# Editing a minibinder against a Lewinellaceae protein

The most distinctive residue of this site is a loop methionine, whose flexible, nonpolar side chain is met by more than one helix of the binder. It belongs to an NADH:ubiquinone oxidoreductase intermediate-associated protein 30 domain-containing protein from Lewinellaceae, possibly represented here by a single domain.

Target sequence: MTRPKTLYAFNEYSVAARWRVVDDIVMGGRSEGHFAITKEKHGRYFGKVSLDNGGGFSSVRHAFVPSVDTSTNSRVLLRLKGDGSPYQFRVRPTAEQKYSYTYAFPTTGDWEVIDIPFSAMYPVYRGNRLEQPNFDGRQIAEIAFLINNGKAQSFQLLLDRIELV

Starting minibinder, 84 residues: GPSLAALKAALASMSEETLDDNIDLRFDRLFKSLRALQASGSTDPRLIRSRRDQFRFLLQVLRAAGQHEAAANAREVLRRNFGE

Predicted complex (target, then binder):
């Protein structure tokens, strides 16, 4: 069994500002996402989702410059603690592409590991699944988490580390 | 909600990367809402008009911000799903 490779691990040097929140407010929504580093050195992605004014989402993303070579890996492991709500994990292989490879997952409210095969990540652009193959796993330029459950809710997702196997 | 002029100004001040993400996820949200209505089988005209008006407003914002490719996408959604 191949030893996991770290894609991102929160530590004493992590900077919340490197995680970019994209909310629905720019086009009139009222959702408020936030990202902070906890005293336990976890990423804390939290806030409120509102359905007002055609909104209903929050996302947070991290870019890798240069992109990470993932060609020897086949899956992503997410160590996280959700709040019982579903989230999506998204990946862009290149900074230039506009669509994302996507995987939706439930959360239990406890610390857990979400195991995502690259082959299970399907391409989505502007809400439409594209007619092309799932993620081939060659490289990752950006990762993101998205909450978009069709309801108004408070949310929290704690992130410890993201590994490649 | 914010005026069209305020939204246009906000969109014009963004990096292209952030703008693309906002547009992508807004379409995603609006489509998810439209698909949920369609799956429900509802013919309530108020609910249908609500979804149409959300895409109409998106079209207005995108045109005002010079986002012509995305605006064409929103216009096609209006034609295919609402007869416009």

Every structure here is computed, and every gain, loss or tie is likewise an estimate with no measurement behind it.

That methionine, target Met27, lies beside Val26. Nearby are a glycine-rich loop leading to Phe57, a group of strand arginines (Arg20, Arg61, Arg90 and Arg92) and a loop bearing Arg126. The binder lays its second helix across this surface. Each candidate is built on the template, the best design so far, and compared with it.

## L25Y and D28I

With L25Y and D28I, both in helix 2, predicted affinity falls sharply. Binder Leu25 rests against target Phe57 and Leu146. The larger tyrosine keeps Phe57 but leaves Leu146, lying along Gly55 and Gly56 and hydrogen bonding to the Gly55 backbone. Isoleucine at binder position 28 cannot reproduce the aspartate's salt bridge to target Arg90 or its hydrogen bond to Asn148. Either edit could account for the loss.

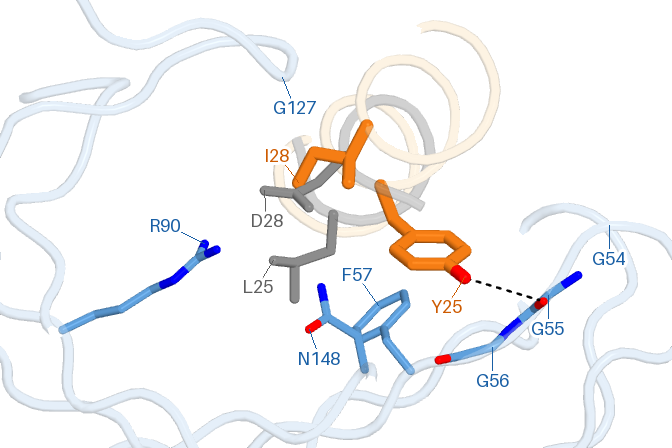
L25Y and D28I near target Phe57, Arg90 and Asn148, with old side chains gray, new ones orange and target residues blue. Throughout, dashed lines are the polar contacts of just the one model drawn; a bond that most other predictions lack is treated as absent in the text.

## R35E

R35E makes the modelled interface deteriorate. From further along helix 2, binder Arg35 hydrogen bonds to target Asn128 and the backbone of Gly127, whereas glutamate finds no lasting partner. Binder Phe31 settles against that loop without making up the difference, which suggests that a long hydrogen-bond donor is useful here.

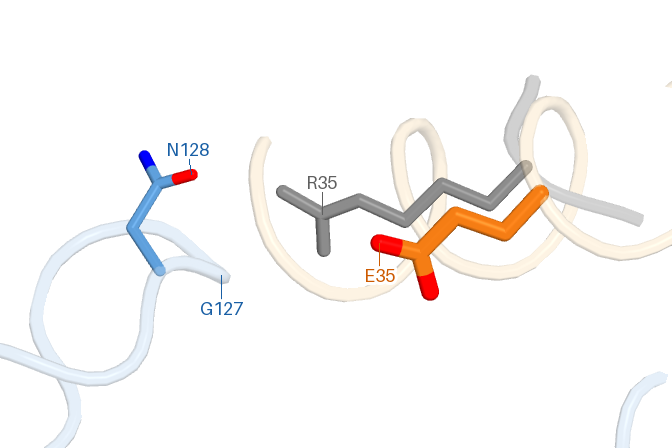
R35E with target Gly127 and Asn128.

## E69K

After E69K, predicted affinity falls steeply. Binder Glu69, in helix 4, forms a salt bridge with target Arg126, which the lysine only grazes. Replacing an attraction with a like charge is the probable cause, although binder Arg29 also loses its hydrogen bond to target Asn148.

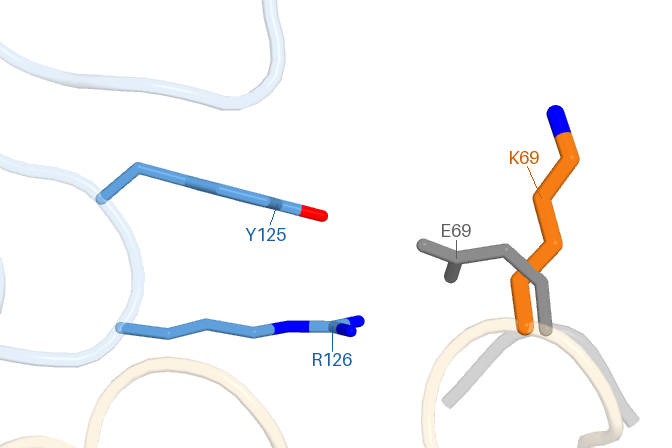
E69K beside target Tyr125 and Arg126.

## D21W and F31T

Combining D21W and F31T in helix 2 leaves predicted affinity about level. Binder Asp21 forms salt bridges with target Arg20, Arg61 and Arg92, but also sits near the acidic Glu142. Tryptophan gives up those charge interactions, lies against Val22, Arg61 and Ala144, and hydrogen bonds to Ser59. Meanwhile binder Glu17 takes over the bridges to Arg61 and Arg92, perhaps cushioning the change. Thr31 touches target Gly127, which Phe31 only brushed. The template stays.

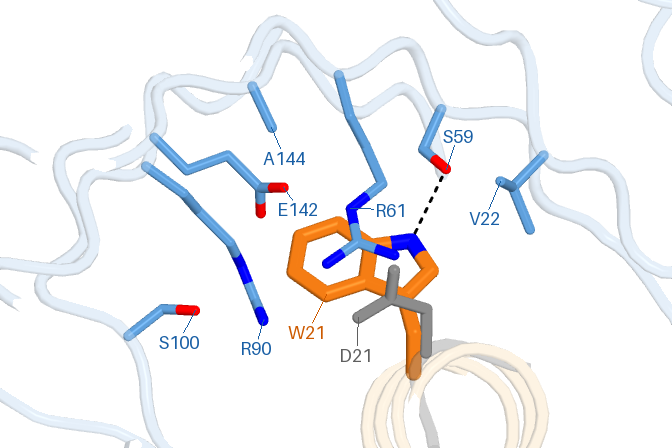
D21W among target Val22, Ser59, Arg61, Glu142 and Ala144.

## E69S

The modelled interface deteriorates with E69S, though less than with lysine. The short, neutral serine in helix 4 scarcely reaches target Arg126, so the salt bridge disappears without a like charge being added. That fits the smaller penalty, but the binder's Glu17 also loses its bridge to target Arg20, and its Arg29 again lets go of Asn148.

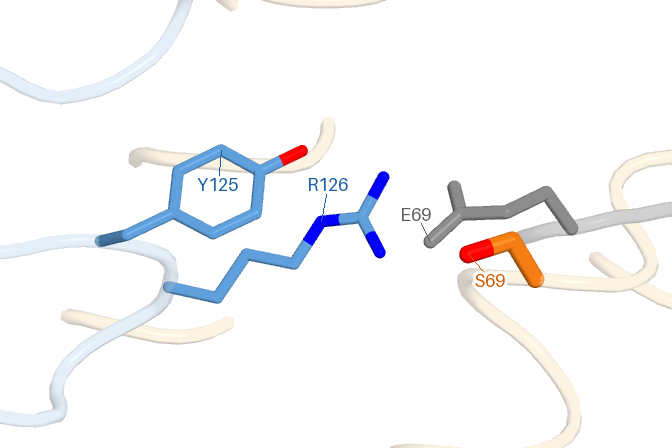
E69S near target Tyr125 and Arg126.

## E17R and L62A

The candidate carrying E17R and L62A shows little change in predicted affinity and is set aside. Early in helix 2, binder Glu17 pairs with target Arg20 while lying close to Glu142. Arginine instead hydrogen bonds to the backbone of target Ala95 and Gln97, at the price of approaching the positive Arg92. In helix 3, Leu62 has only a glancing contact with target Met27, so alanine has little to lose directly.

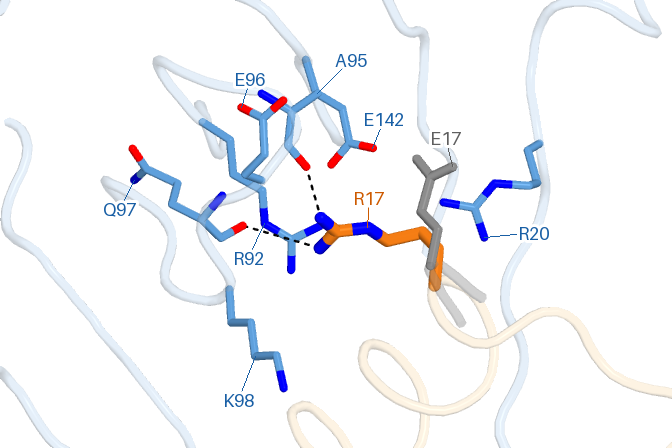
E17R with target Arg20, Arg92, Ala95, Gln97 and Glu142.

## D24E and R35N

For D24E with R35N, both in helix 2, predicted affinity falls a long way. Glutamate preserves binder Asp24's hydrogen bond to the target Arg126 backbone, but lies against Tyr125 and Arg126 and loses the salt bridge to Arg90. The same charge on a longer side chain seems to land in a different place. Asn35, like Glu35 earlier, makes no stable contact with the target, so the damage cannot be assigned to position 24 alone.

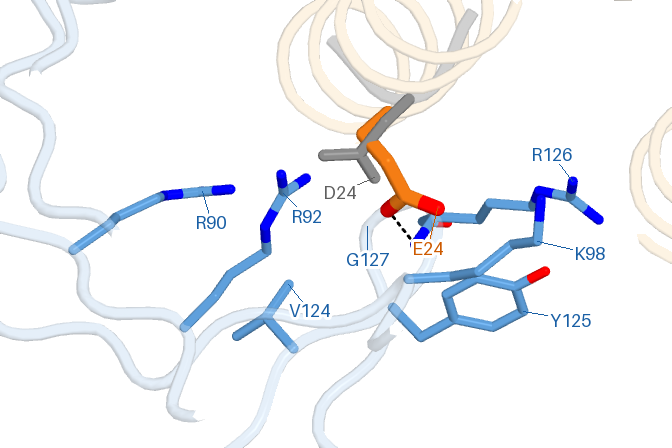
D24E near target Arg90, Tyr125 and Arg126.

## E17K and D20E

With E17K and D20E at the start of helix 2, predicted affinity rises. Binder Lys17 forms a salt bridge with target Glu142, formerly an unfavorable neighbor, though it now has like charges nearby in Arg20 and Arg92. Binder Glu20 still leans on target Lys98, but trades the aspartate's bridge to that lysine for one to Arg126 and adds a hydrogen bond to Tyr125.

Better charge pairing and longer reach are plausible explanations, and neither edit is tested alone. Both are carried into the new template.

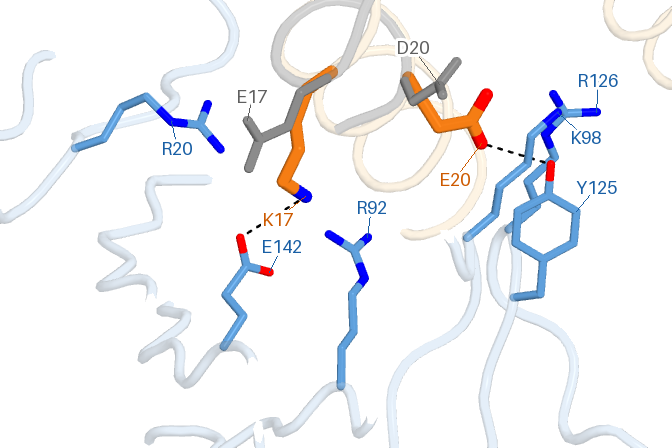
E17K and D20E with target Arg20, Lys98, Tyr125, Arg126 and Glu142.

## P2Y and L25V

P2Y and L25V together make the modelled interface deteriorate badly. In the binder's N-terminal loop, tyrosine keeps the proline's contact with target Gly28 and adds a hydrogen bond to the Ile25 backbone. In helix 2, Val25 still touches target Phe57 and Leu146, while binder Arg29 loses its hydrogen bond to Asn148. These contacts hardly explain so large a drop. Valine may fill the space less well, and it favors helices less than leucine does, but the tyrosine could also be responsible.

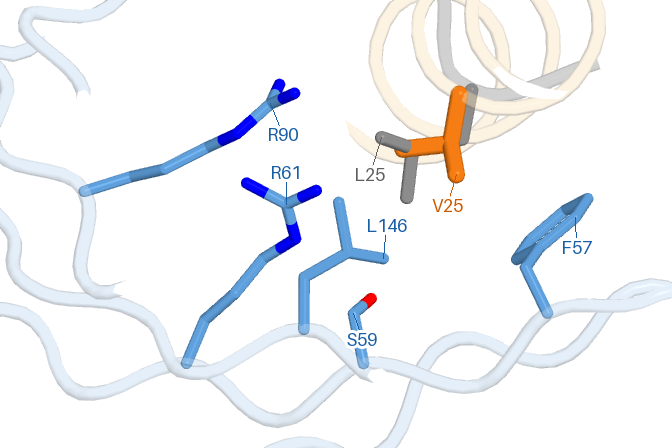
L25V beside target Phe57 and Leu146.

## R26Q

The modelled interface improves with R26Q. In the middle of helix 2, binder Arg26 hydrogen bonds to the backbone of target Asp24, Met27, Asn53 and Gly54. Glutamine keeps only the bond to Gly54, but nestles against target Val26, Met27 and Phe57. The binder's Leu30 and its own Phe57 also gain contact with Met27, as its Leu11 and Ile23 withdraw.

A smaller, uncharged side chain probably suits this nonpolar patch while still satisfying a backbone group. Gln26 joins the template.

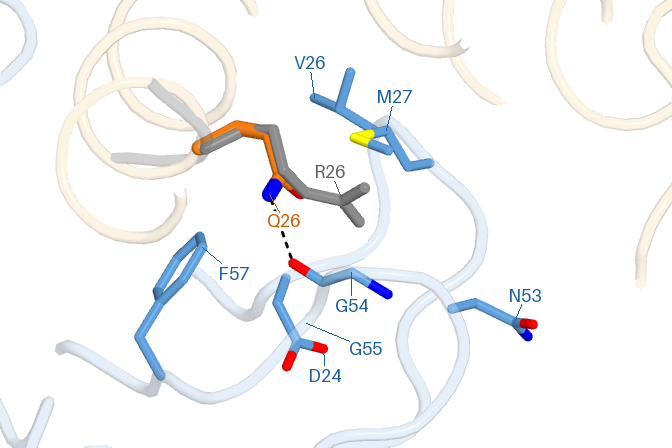
R26Q with target Val26, Met27, Asn53, Gly54 and Phe57.

## K32A

Predicted affinity holds steady with K32A, and the edit is not kept. Binder Lys32, in helix 2, hydrogen bonds to the backbone of target Asn148, which alanine cannot do. A flexible lysine may gain little from such a bond when water offers an alternative.

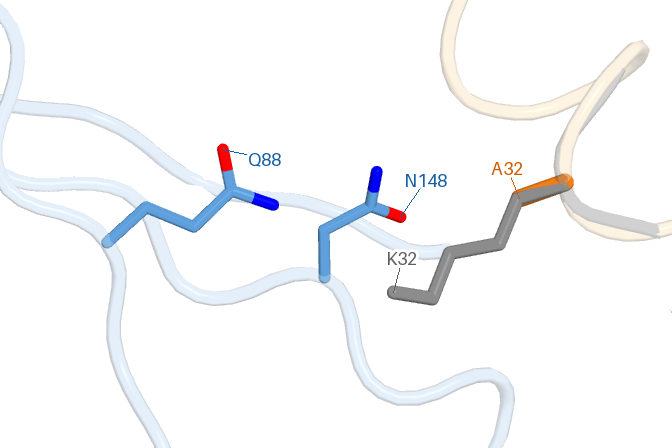
K32A near target Gln88 and Asn148.

## N22A

N22A leaves the modelled interface about as good as before. Binder Asn22 sits against target Val22 and Val26 from helix 2, and alanine merely skims them. That packing seems to contribute little, or alanine's preference for helices offsets its loss. The template keeps asparagine.

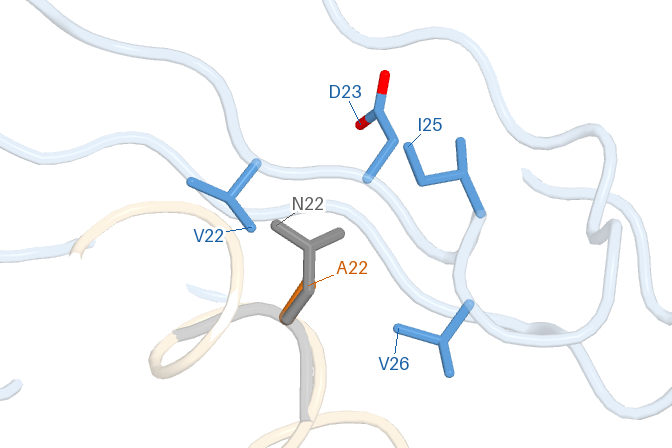
N22A beside target Val22 and Val26.

## T18D

With T18D, predicted affinity is essentially unchanged. Near the start of helix 2, the binder threonine's hydrogen bond to target Arg20 becomes an aspartate salt bridge. The cost of stripping water from the added charge may cancel the attraction, and Thr18 stays.

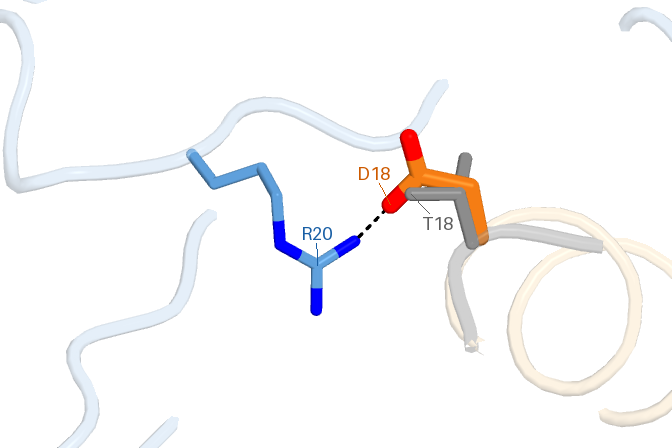
T18D with target Arg20.

## L11I and F31L

The pair L11I and F31L has no clear effect on the modelled interface and is not adopted. In helix 1, isoleucine loosens binder Leu11's contact with target Val26. In helix 2, leucine touches target Gly127 where Phe31 touched Asn128. Both edits preserve nonpolar character at what appear to be forgiving positions.

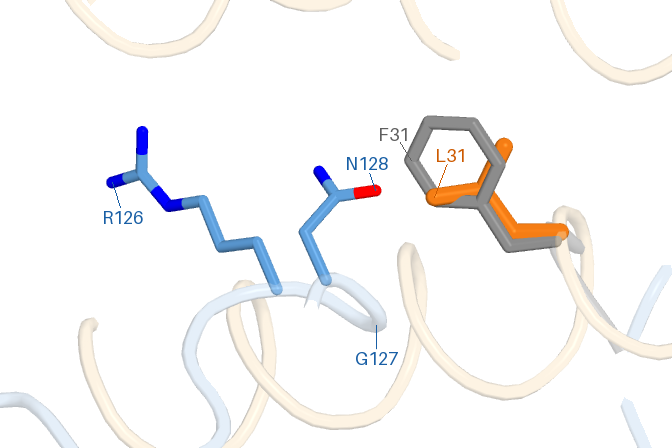
F31L alongside target Arg126, Gly127 and Asn128.

## Q26V and F31Y

On introducing Q26V and F31Y into helix 2, predicted affinity falls heavily. The binder can no longer be placed on the target with confidence, so there are no reliable new contacts to read. Valine cannot supply Gln26's hydrogen bond to the target Gly54 backbone, and its branching may strain the helix. That makes it a reasonable suspect, but the added hydroxyl at position 31, beside target Asn128 in the template, cannot be excluded.

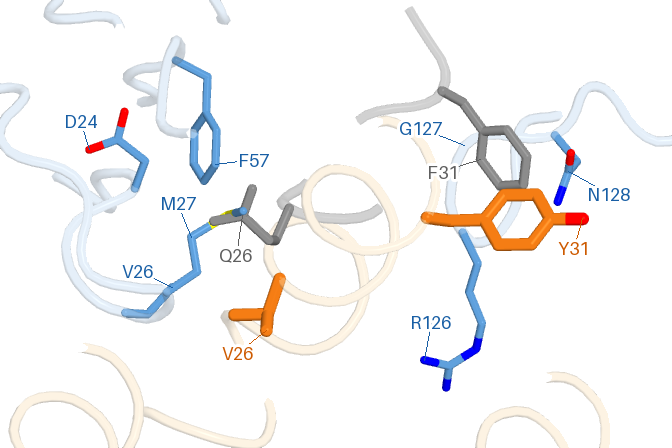
Q26V and F31Y with target Val26, Met27, Phe57 and Asn128.

## R29H and E69Q

R29H with E69Q leaves predicted affinity roughly where it was, and neither is retained. In helix 2, histidine preserves binder Arg29's packing along target Gly55, Gly56 and Phe57 and its hydrogen bond to Asn148, and adds a bond to the Gly55 backbone.

In helix 4, Gln69 loses the salt bridge to target Arg126, as lysine and serine did, yet this candidate shows no net penalty. Binder Glu20 now also pairs with Arg126 and may make Glu69 less necessary, or the histidine may compensate.

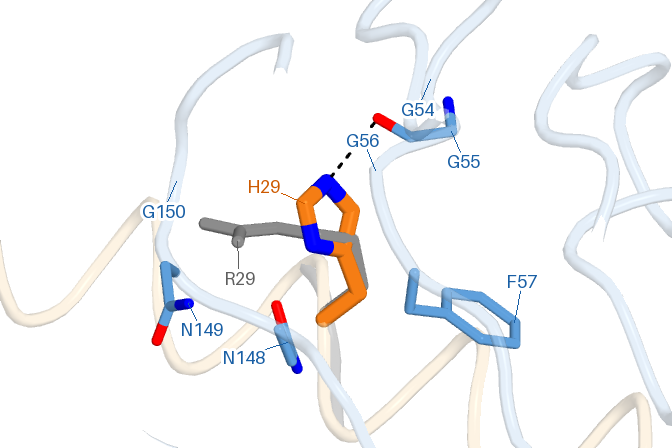
R29H near target Gly55, Gly56, Phe57 and Asn148.

## L58F

The modelled interface is comparable after L58F. From helix 3, binder Leu58 contacts target Met27, and phenylalanine extends that contact to Val26. Binder Gln26 loses its own contact with Val26, however, so the ring may simply redistribute the packing. Leucine is kept.

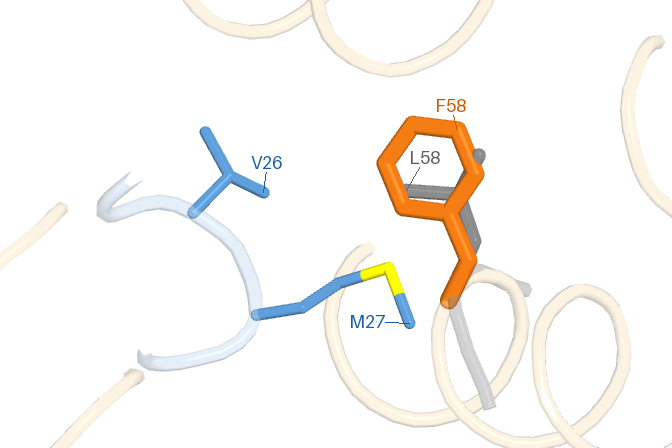
L58F against target Val26 and Met27.

## The final design

The best design carries E17K, D20E and R26Q. Its predicted affinity is far above that of the starting binder, and its interface is modelled with confidence.

Final sequence: GPSLAALKAALASMSEKTLEDNIDLQFDRLFKSLRALQASGSTDPRLIRSRRDQFRFLLQVLRAAGQHEAAANAREVLRRNFGE

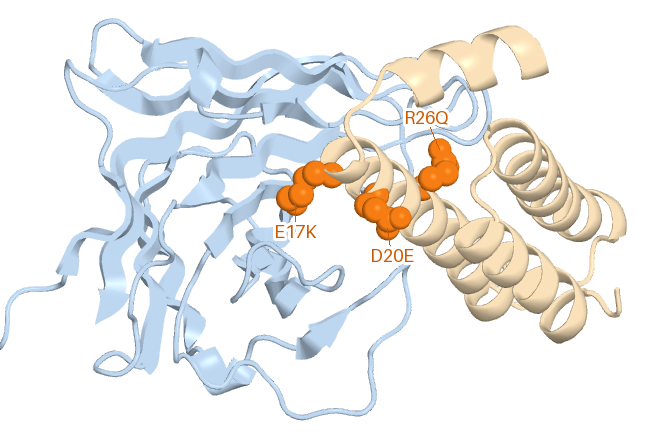
The final complex, with the target pale blue, the binder pale orange and side chains that differ from the start as orange spheres.

## What this target wants from a binder

The predictions favor a helix that combines nonpolar packing with well-placed charges. Binder Gln26 has the clearest support as a single edit, offering an uncharged side chain that fits against target Val26, Met27 and Phe57 and bonds to the Gly54 backbone. Nonpolar residues at binder positions 7, 30, 57 and 58 surround Met27, while Leu25 covers target Phe57 and Leu146.

On the charged side, the models favor binder Lys17 and Glu20 as a pair, facing target Glu142 and Arg126. They also support keeping the short binder acids Asp24 and Asp28 at target Arg90, though the evidence comes from paired edits. Binder position 35 appears to need a long donor such as arginine for the Gly127 and Asn128 loop. Glutamate is the safest choice at binder position 69, although its bridge may be dispensable in some combinations.

Binder positions 18, 22, 32 and 58 tolerate the substitutions tried. The predictions argue against lysine or serine at 69 and glutamate at 35, and for caution with tyrosine or valine at 25 and valine at 26, each tested only alongside another edit.